The target is the UPF0225 protein H7327_08380 from Pseudomonadota: MPVKTSKRPDASTCACPACPCCSGLAYAACCGHFHQGAPVPTAGQLMRARYSAYVLHDHAFILSSWHPDTRPSVEEAGPDSQTRWLGLEVRQQTESGDTATVEFVARYKIGGRAQRLHEVSRFVREGGWWFYADGSFPKEQEQ

The starting design is a 79-residue minibinder: NDFTPRQRRILEEIFRIMREEMRPLQMSGGLRFSRVREALEEAVRRGDRRAKERILRRMEEAGVDREDLERLRRLMARL

The two are predicted to dock like this:
């Protein structure tokens, strides 16, 4: 029994943590499907899967889910060891044919300071796949 | 037709701060670091103070906090 193996598969078999996207579902029942290659049915689910990918450092999903015309370089999307993600709030969503928007607030801590990103993200569907295209920042009295 | 060594060091410090200390903003396609880099470099080549201020305003709209904006403003003022 005390035979040493090279690595426990604990990380790959870790049961059912809550999805980082704050949907209230387990990761395996939520964004995990999409990170494993399942088609993402809606832009809202893609936004959640992209947020979860940032939490989990899934750079391949981040880049592949970004529309090719707007996708950052691999260098620009490099590793991030300093960010602690604090949560995601999805506020409103629209969808019209092959375009959609998702308004969200993502909270994070970096350098000991809590901060937020408030964006209306634009998504497009091409060939049956939703892609993140770009975002805008809501203008209001005080964001 | 290129930047002085001093300007280059300041530009690289700005871009280092963005990539390393403002990393979460890379989530936003509305604040693409490569486009910010291109816009800032062009602003410096042309001496365009308004373009520098537009960049800072967009960062503020994206949620960059006041302390970070002031750091970037001080560096940009040296360009």
């Amino acid at each position: 029994m005390p035979v040493k193996t090279s690595k426990r598969p604990d990380a790959s078999t870790c049961a059912c943590p809550a999805c980082p996207c704050c949907s209230g579902l387990a990761y395996a029942a939520c964004c995990g499907h999409f990170h494993q290659g399942a088609p993402v049915p809606t832009a809202g689910q893609l936004m959640r899967a992209r947020y979860s990918a940032y939490v989990l450092h899934d750079h391949a999903f981040i880049l592949s889910s970004w529309h090719p015309d707007t996708r950052p370089s691999v260098e620009e999307a490099g590793p991030d060891s300093q960010t602690r993600w604090l949560g995601l709030e999805v506020r409103q969503q629209t969808e019209s044919g092959d375009t959609a928007t998702v308004e969200f607030v993502a909270r994070y801590k970096i350098g000991g300071r809590a901060q937020r990103l408030h964006e209306v993200s634009r998504f497009v569907r091409e060939g049956g796949w939703w892609f993140y295209a770009d975002g805008s920042f809501p203008k209001e009295q005080e964001q | 037709n290129d930047f002085t060594p001093r300007q280059r060091r300041i530009l690289e410090e700005i871009f280092r701060i963005m990539r390393e200390e403002m990393r979460p903003l890379q989530m936003s396609g509305g604040l693409r670091f490569s486009r910010v880099r291109e816009a800032l470099e062009e602003a410096v080549r042309r001496g365009d103070r308004r373009a520098k201020e537009r960049i800072l305003r967009r960062m503020e709209e994206a949620g960059v906090d006041r302390e970070d904006l002031e750091r970037l403003r001080r560096l940009m003022a040296r360009l």

The site combines a largely aromatic patch on the target (Tyr51, Tyr54, Trp85, Phe104, Tyr108, Leu117) with nearby Glu76, Arg113 and Phe137. Every structure here, and every gain, loss or tie, is computed rather than measured. Each mutant is built on and compared with the reference, the best design so far.

Does G29K disrupt the binder's association with the target? Result: Yes, predicted association is severely disrupted. Binder Gly29 sits in a loop, its backbone hydrogen-bonded to target Tyr132. With lysine, no reliable complex emerges, suggesting that the loop needs glycine's small size or backbone freedom.

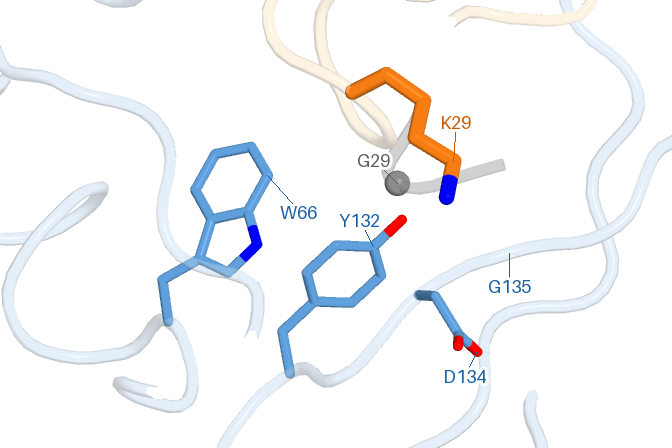
G29K beside target Trp66, Tyr132, Asp134 and Gly135, with the old side chain gray, the new one orange and target residues blue. The close-ups each come from a single predicted structure, whose polar contacts are dashed; the description keeps to bonds found in a majority of the models.

Is R23N/A62T likely to strengthen binding? Result: No, it is predicted to weaken it greatly. In helix 1, binder Arg23 hydrogen-bonds to the backbone of target Gly78 and Pro79, while Ala62 in helix 3 rests against target Phe137. The mutant finds no convincing placement, and either mutation could be responsible.

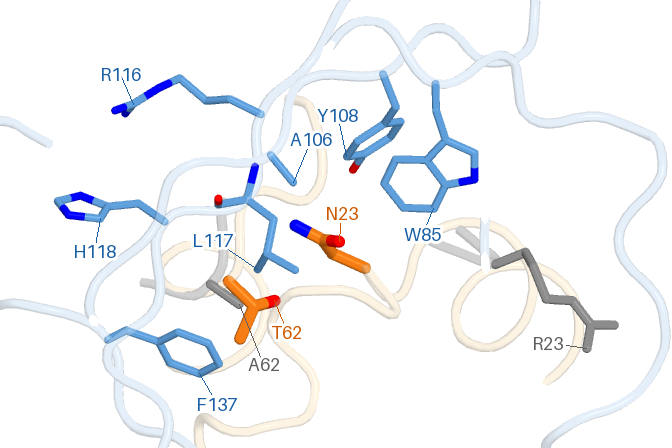
R23N/A62T laid onto the reference pose, near target Trp85, Tyr108 and Phe137.

How would A62L/E67L change the binder's engagement with the target? Result: It sharply weakens modelled engagement. Binder Glu67, in helix 4, has no lasting contact to lose, so crowding by Leu62 at target Phe137 is a plausible cause, though there is no dependable structure to check.

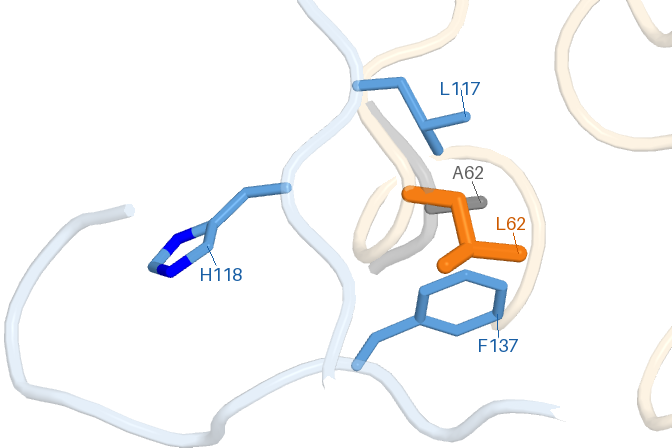
A62L laid onto the reference pose, near target Leu117, His118 and Phe137.

Is it true that R58K would leave binding unaffected? Result: Yes, predicted binding is essentially unaffected. Binder Arg58 in helix 3 lies against target Phe137, which lysine only grazes. That contact seems dispensable, and the reference stays.

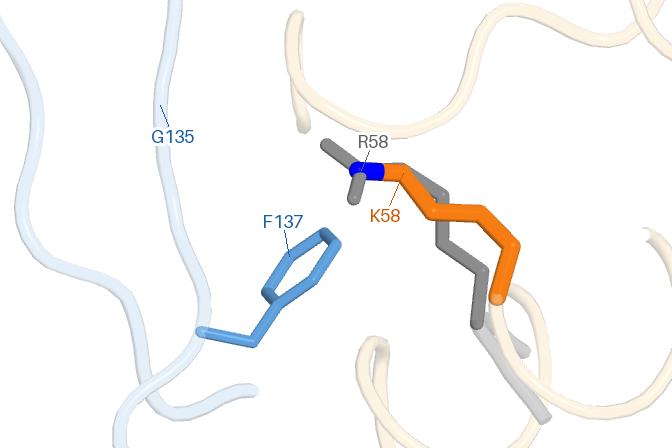
R58K beside target Gly135 and Phe137.

In which direction does G63R shift predicted affinity? Result: Neither; affinity is likely about the same. Binder Gly63, in a loop, skims target Gln115 and Arg116. Arginine reaches target Glu140 instead, to no clear benefit, and is not kept.

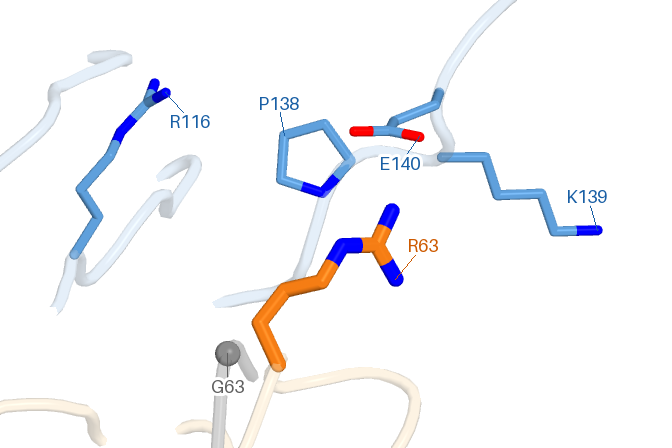
G63R near target Arg116, Pro138, Lys139 and Glu140.

Does R23A/E61Q disrupt association? Result: No, predicted association is promoted. Binder Ala23 gives up arginine's hydrogen bonds but still touches target Asp80, and Gln61 in helix 3 meets target Phe137 as glutamate did. The contacts don't explain the gain. Both mutations enter the reference.

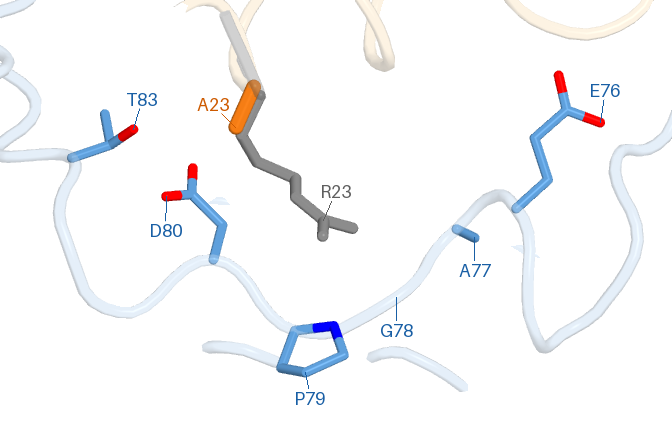
R23A beside target Gly78, Pro79 and Asp80.

Is E60R/D68Q likely to strengthen binding? Result: Yes, the prediction improves. In helix 3, binder Glu60 sits near the like charge of target Glu140, and arginine turns that repulsion into a salt bridge. In helix 4, Gln68 gives up aspartate's salt bridge to target Arg113. Binder Glu21 and Gln26 also gain hydrogen bonds, to target Gln115 and Glu76 respectively. The charge reversal may be the reason, but the mutations come as a pair, and both join the reference.

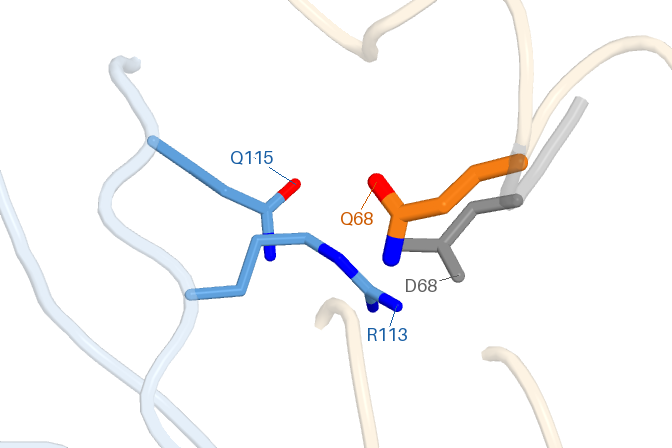
D68Q beside target Arg113 and Gln115.

How would R32W/G63E change engagement? Result: It greatly weakens computed engagement. Binder loop residue Arg32 forms a salt bridge with target Glu76 and a hydrogen bond to the Thr70 backbone. Tryptophan loses both, though it still lies against target Trp66 and Pro72. Binder Glu63 gains a salt bridge to target Arg116, but Glu21, Gln26 and Phe33 all lose hydrogen bonds.

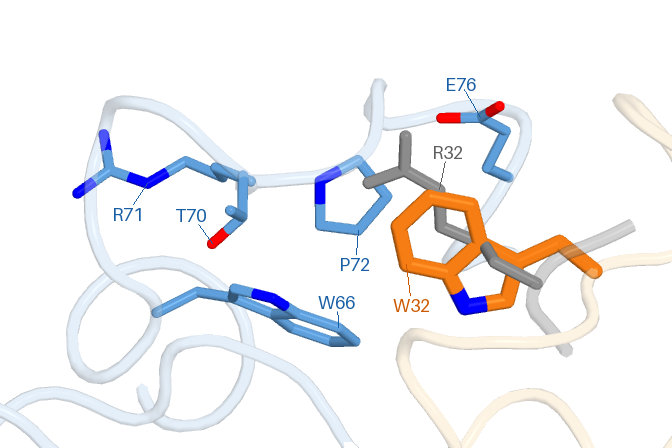
R32W among target Trp66, Thr70, Pro72 and Glu76.

Would M27F/R32Y leave binding unaffected? Result: No, predicted binding drops steeply, with no trustworthy pose. Binder Met27, in helix 1, nestles among target Tyr51, Tyr54, Trp85, Phe104 and Leu117. A rigid ring may fit there less well than flexible methionine, and Tyr32 lacks arginine's charge. Their effects can't be separated.

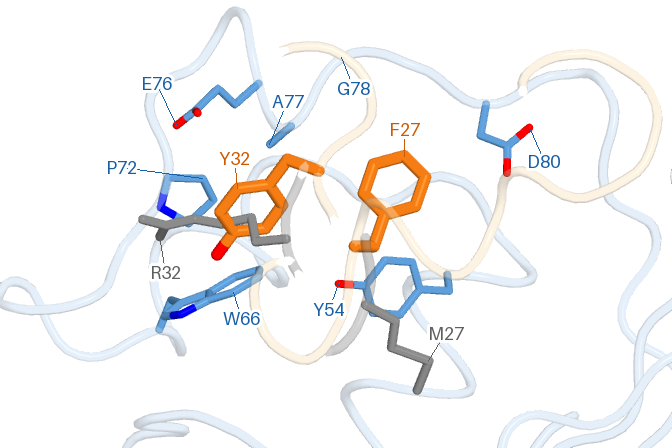
M27F/R32Y near target Tyr54, Trp66, Pro72 and Glu76.

Which way does E21Y/R35A shift predicted affinity? Result: Downward; affinity likely drops. In helix 1, binder position 21 loses its backbone hydrogen bond to target Gln115. In helix 2, Arg35 only brushes target Thr70, whereas alanine lies against Glu76 in an altered pose. Losing a positive charge near that acid may contribute.

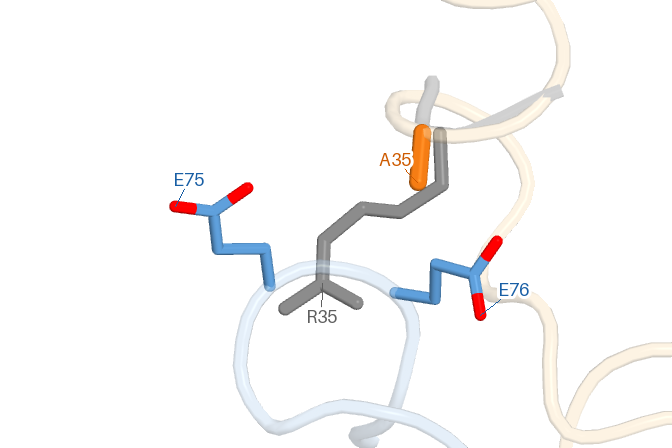
R35A near target Glu75 and Glu76, with the old binder laid onto the new pose.

Does L31M disrupt association? Result: Yes, predicted association suffers. Leucine and methionine at this binder loop position both contact target Phe137. However, binder Gln26 and Phe33 lose hydrogen bonds to target Glu76, and Glu21 loses its bond to Gln115, despite new contacts with target Tyr54 and Phe137. Leucine's shape may hold the loop in better register.

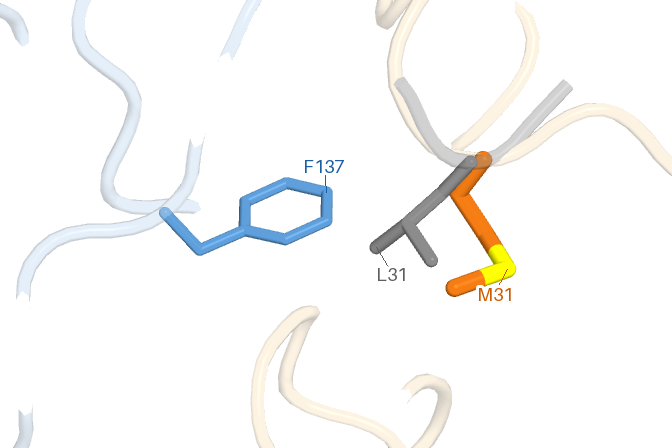
L31M beside target Phe137.

Is Q26Y/A62L likely to strengthen binding? Result: No, predicted binding is far weaker, and no credible complex forms. In the reference, binder Gln26 in helix 1 hydrogen-bonds to the backbone of target Glu76, and Ala62 makes a backbone-to-backbone bond with target His118. So close an approach may leave no room for leucine, although tyrosine could also be at fault.

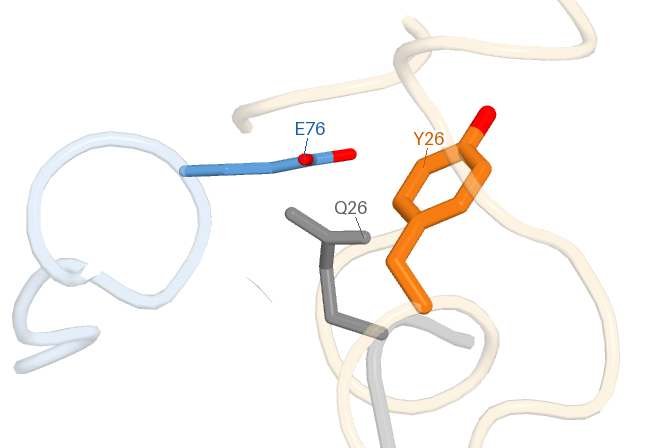
Q26Y beside target Glu76.

How would L25E change engagement? Result: It weakens modelled engagement. Binder Leu25 in helix 1 makes only glancing contact with target Leu117. Glutamate makes no lasting contact and the pose shifts, perhaps because a charge is unwelcome beside this hydrophobic surface.

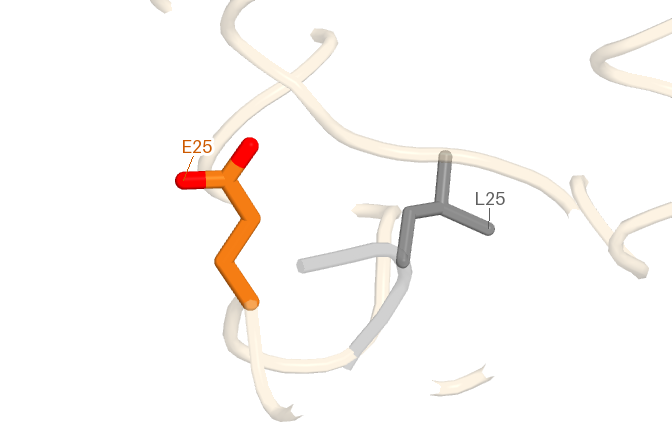
L25E, with the old binder laid onto the new pose and no target residue close enough to draw.

Is it true that G29R/R71M would leave binding unaffected? Result: No, predicted binding falls a long way. The binder shifts, and Arg29 loses the hydrogen bond to target Tyr132, merely skimming Trp66, Pro72, Asp134 and Gly135. Binder position 71, in helix 4, has no stable contact before or after. As with lysine, bulk at 29 is the likely problem.

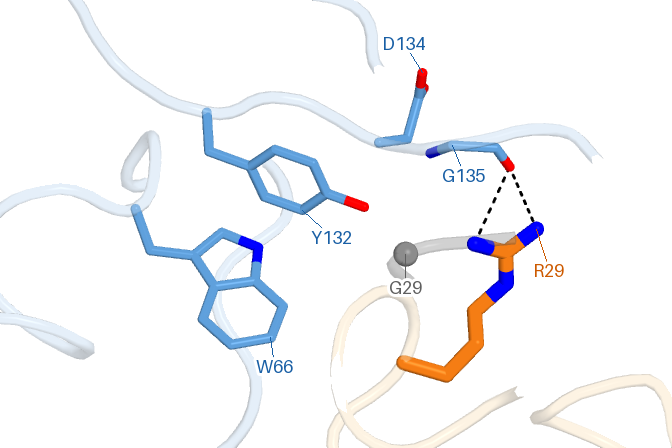
G29R beside target Trp66, Tyr132, Asp134 and Gly135.

In which direction does P24S/L31I move predicted affinity? Result: Steeply downward. Binder Pro24, in helix 1, fits against target Thr83, Trp85, Tyr108 and Ile110, while Leu31 covers target Phe137. In the mutant's altered pose, neither replacement holds a contact. Small, polar serine and beta-branched isoleucine may each suit these surfaces poorly.

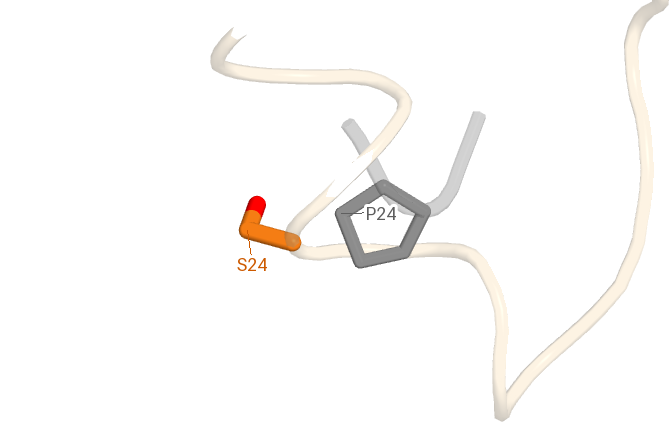
P24S, with the old binder laid onto the new pose and no target residue near enough to show.

Does R60D disrupt association? Result: Yes, predicted association is weakened. Binder Asp60 cannot keep the salt bridge to target Glu140, and the hydrogen bonds lost with L31M go here too. This single mutation supports the idea that positive charge at 60 helps.

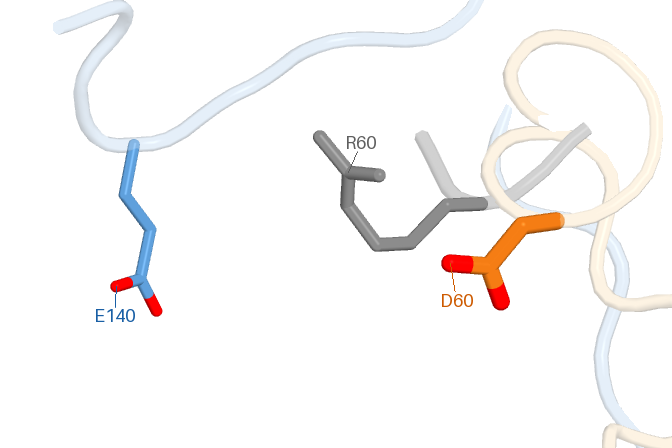
R60D near target Glu140.

Is E21L/G29L likely to strengthen binding? Result: No, it probably weakens it badly, as no reliable pose is found. Binder positions 21 and 29 both bond through their backbones in the reference, to target Gln115 and Tyr132 respectively. Leucine at 21 may contribute, but uncharged Leu29 faring like lysine and arginine fits a need for glycine.

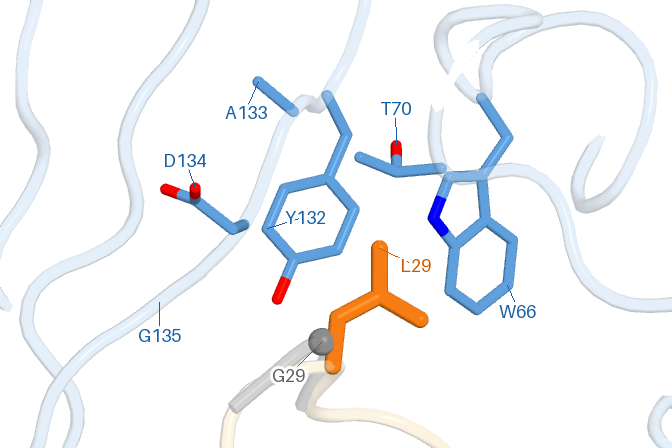
G29L among target Trp66, Thr70, Tyr132 and Asp134.

How would R35V/R60L change engagement? Result: It weakens predicted engagement. Binder Leu60 loses the salt bridge to target Glu140, and Val35, like alanine before it, meets target Glu76 in a changed pose. Each mutation removes a positive charge near an acidic residue, so either could matter.

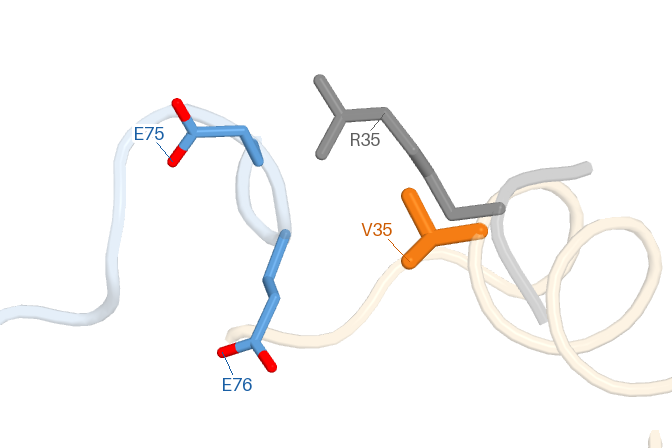
R35V near target Glu75 and Glu76, with the old binder laid onto the new pose.

Would Q26R leave binding unaffected? Result: No, predicted binding rises. Binder Gln26 bonds to the backbone of target Glu76, while the longer arginine reaches the backbone of Gly78 and Pro79, as Arg23 once did. Binder Leu25, Phe33 and Gln61 gain packing against target Leu117, Glu76 and Phe137 respectively, apparently outweighing the hydrogen bonds lost by Glu21 and Ala62. This mutant becomes the reference.

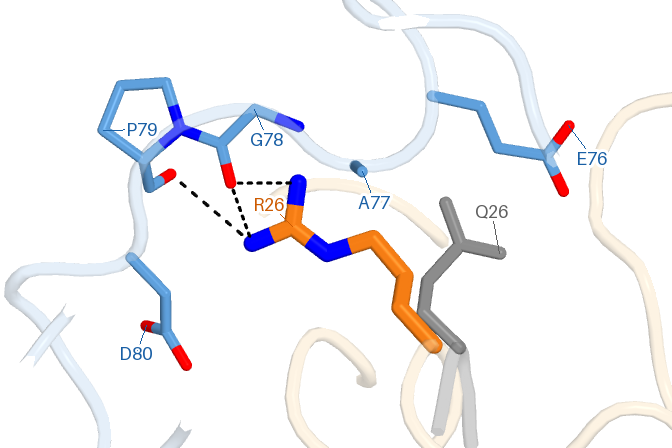
Q26R beside target Glu76, Gly78, Pro79 and Asp80.

The best design overall carries R23A/Q26R/E60R/E61Q/D68Q and is predicted to bind far better than the start: NDFTPRQRRILEEIFRIMREEMAPLRMSGGLRFSRVREALEEAVRRGDRRAKERILRRMRQAGVDREQLERLRRLMARL

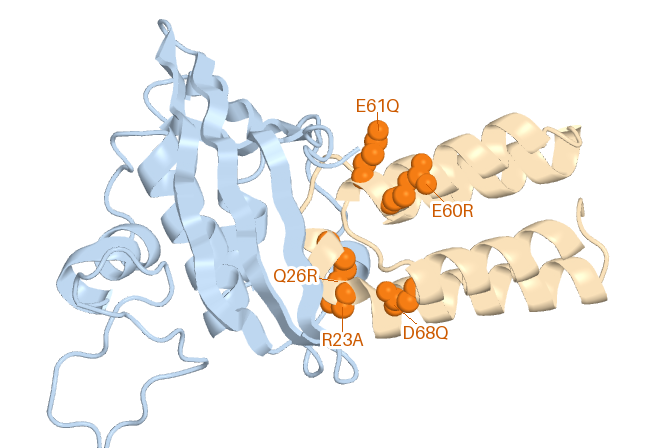
The final complex, with the target pale blue, the binder pale orange and the mutated side chains as orange spheres.

The predictions favor keeping binder Pro24 and Met27 in the target's aromatic patch, hydrophobic Leu25 beside target Leu117, and glycine at 29 against target Tyr132. Around target Phe137, they favor leucine at 31 and a small residue at 62, although the evidence for 24, 27 and 62 comes only from paired mutations.

Around that core, the models favor binder Arg26 bonding to the target's Gly78 and Pro79 backbone, with Arg32, Phe33 and Ser34 gathered on target Glu76. Binder Asp65 and Glu67 supply acids for target Arg113. Arginine is also preferred at 60, though its salt bridge to target Glu140 is not among the final model's firm contacts. The changes to avoid are a side chain at 29, a negative charge at 25 or 60, and probably bulk at 62 or an aromatic ring at 32.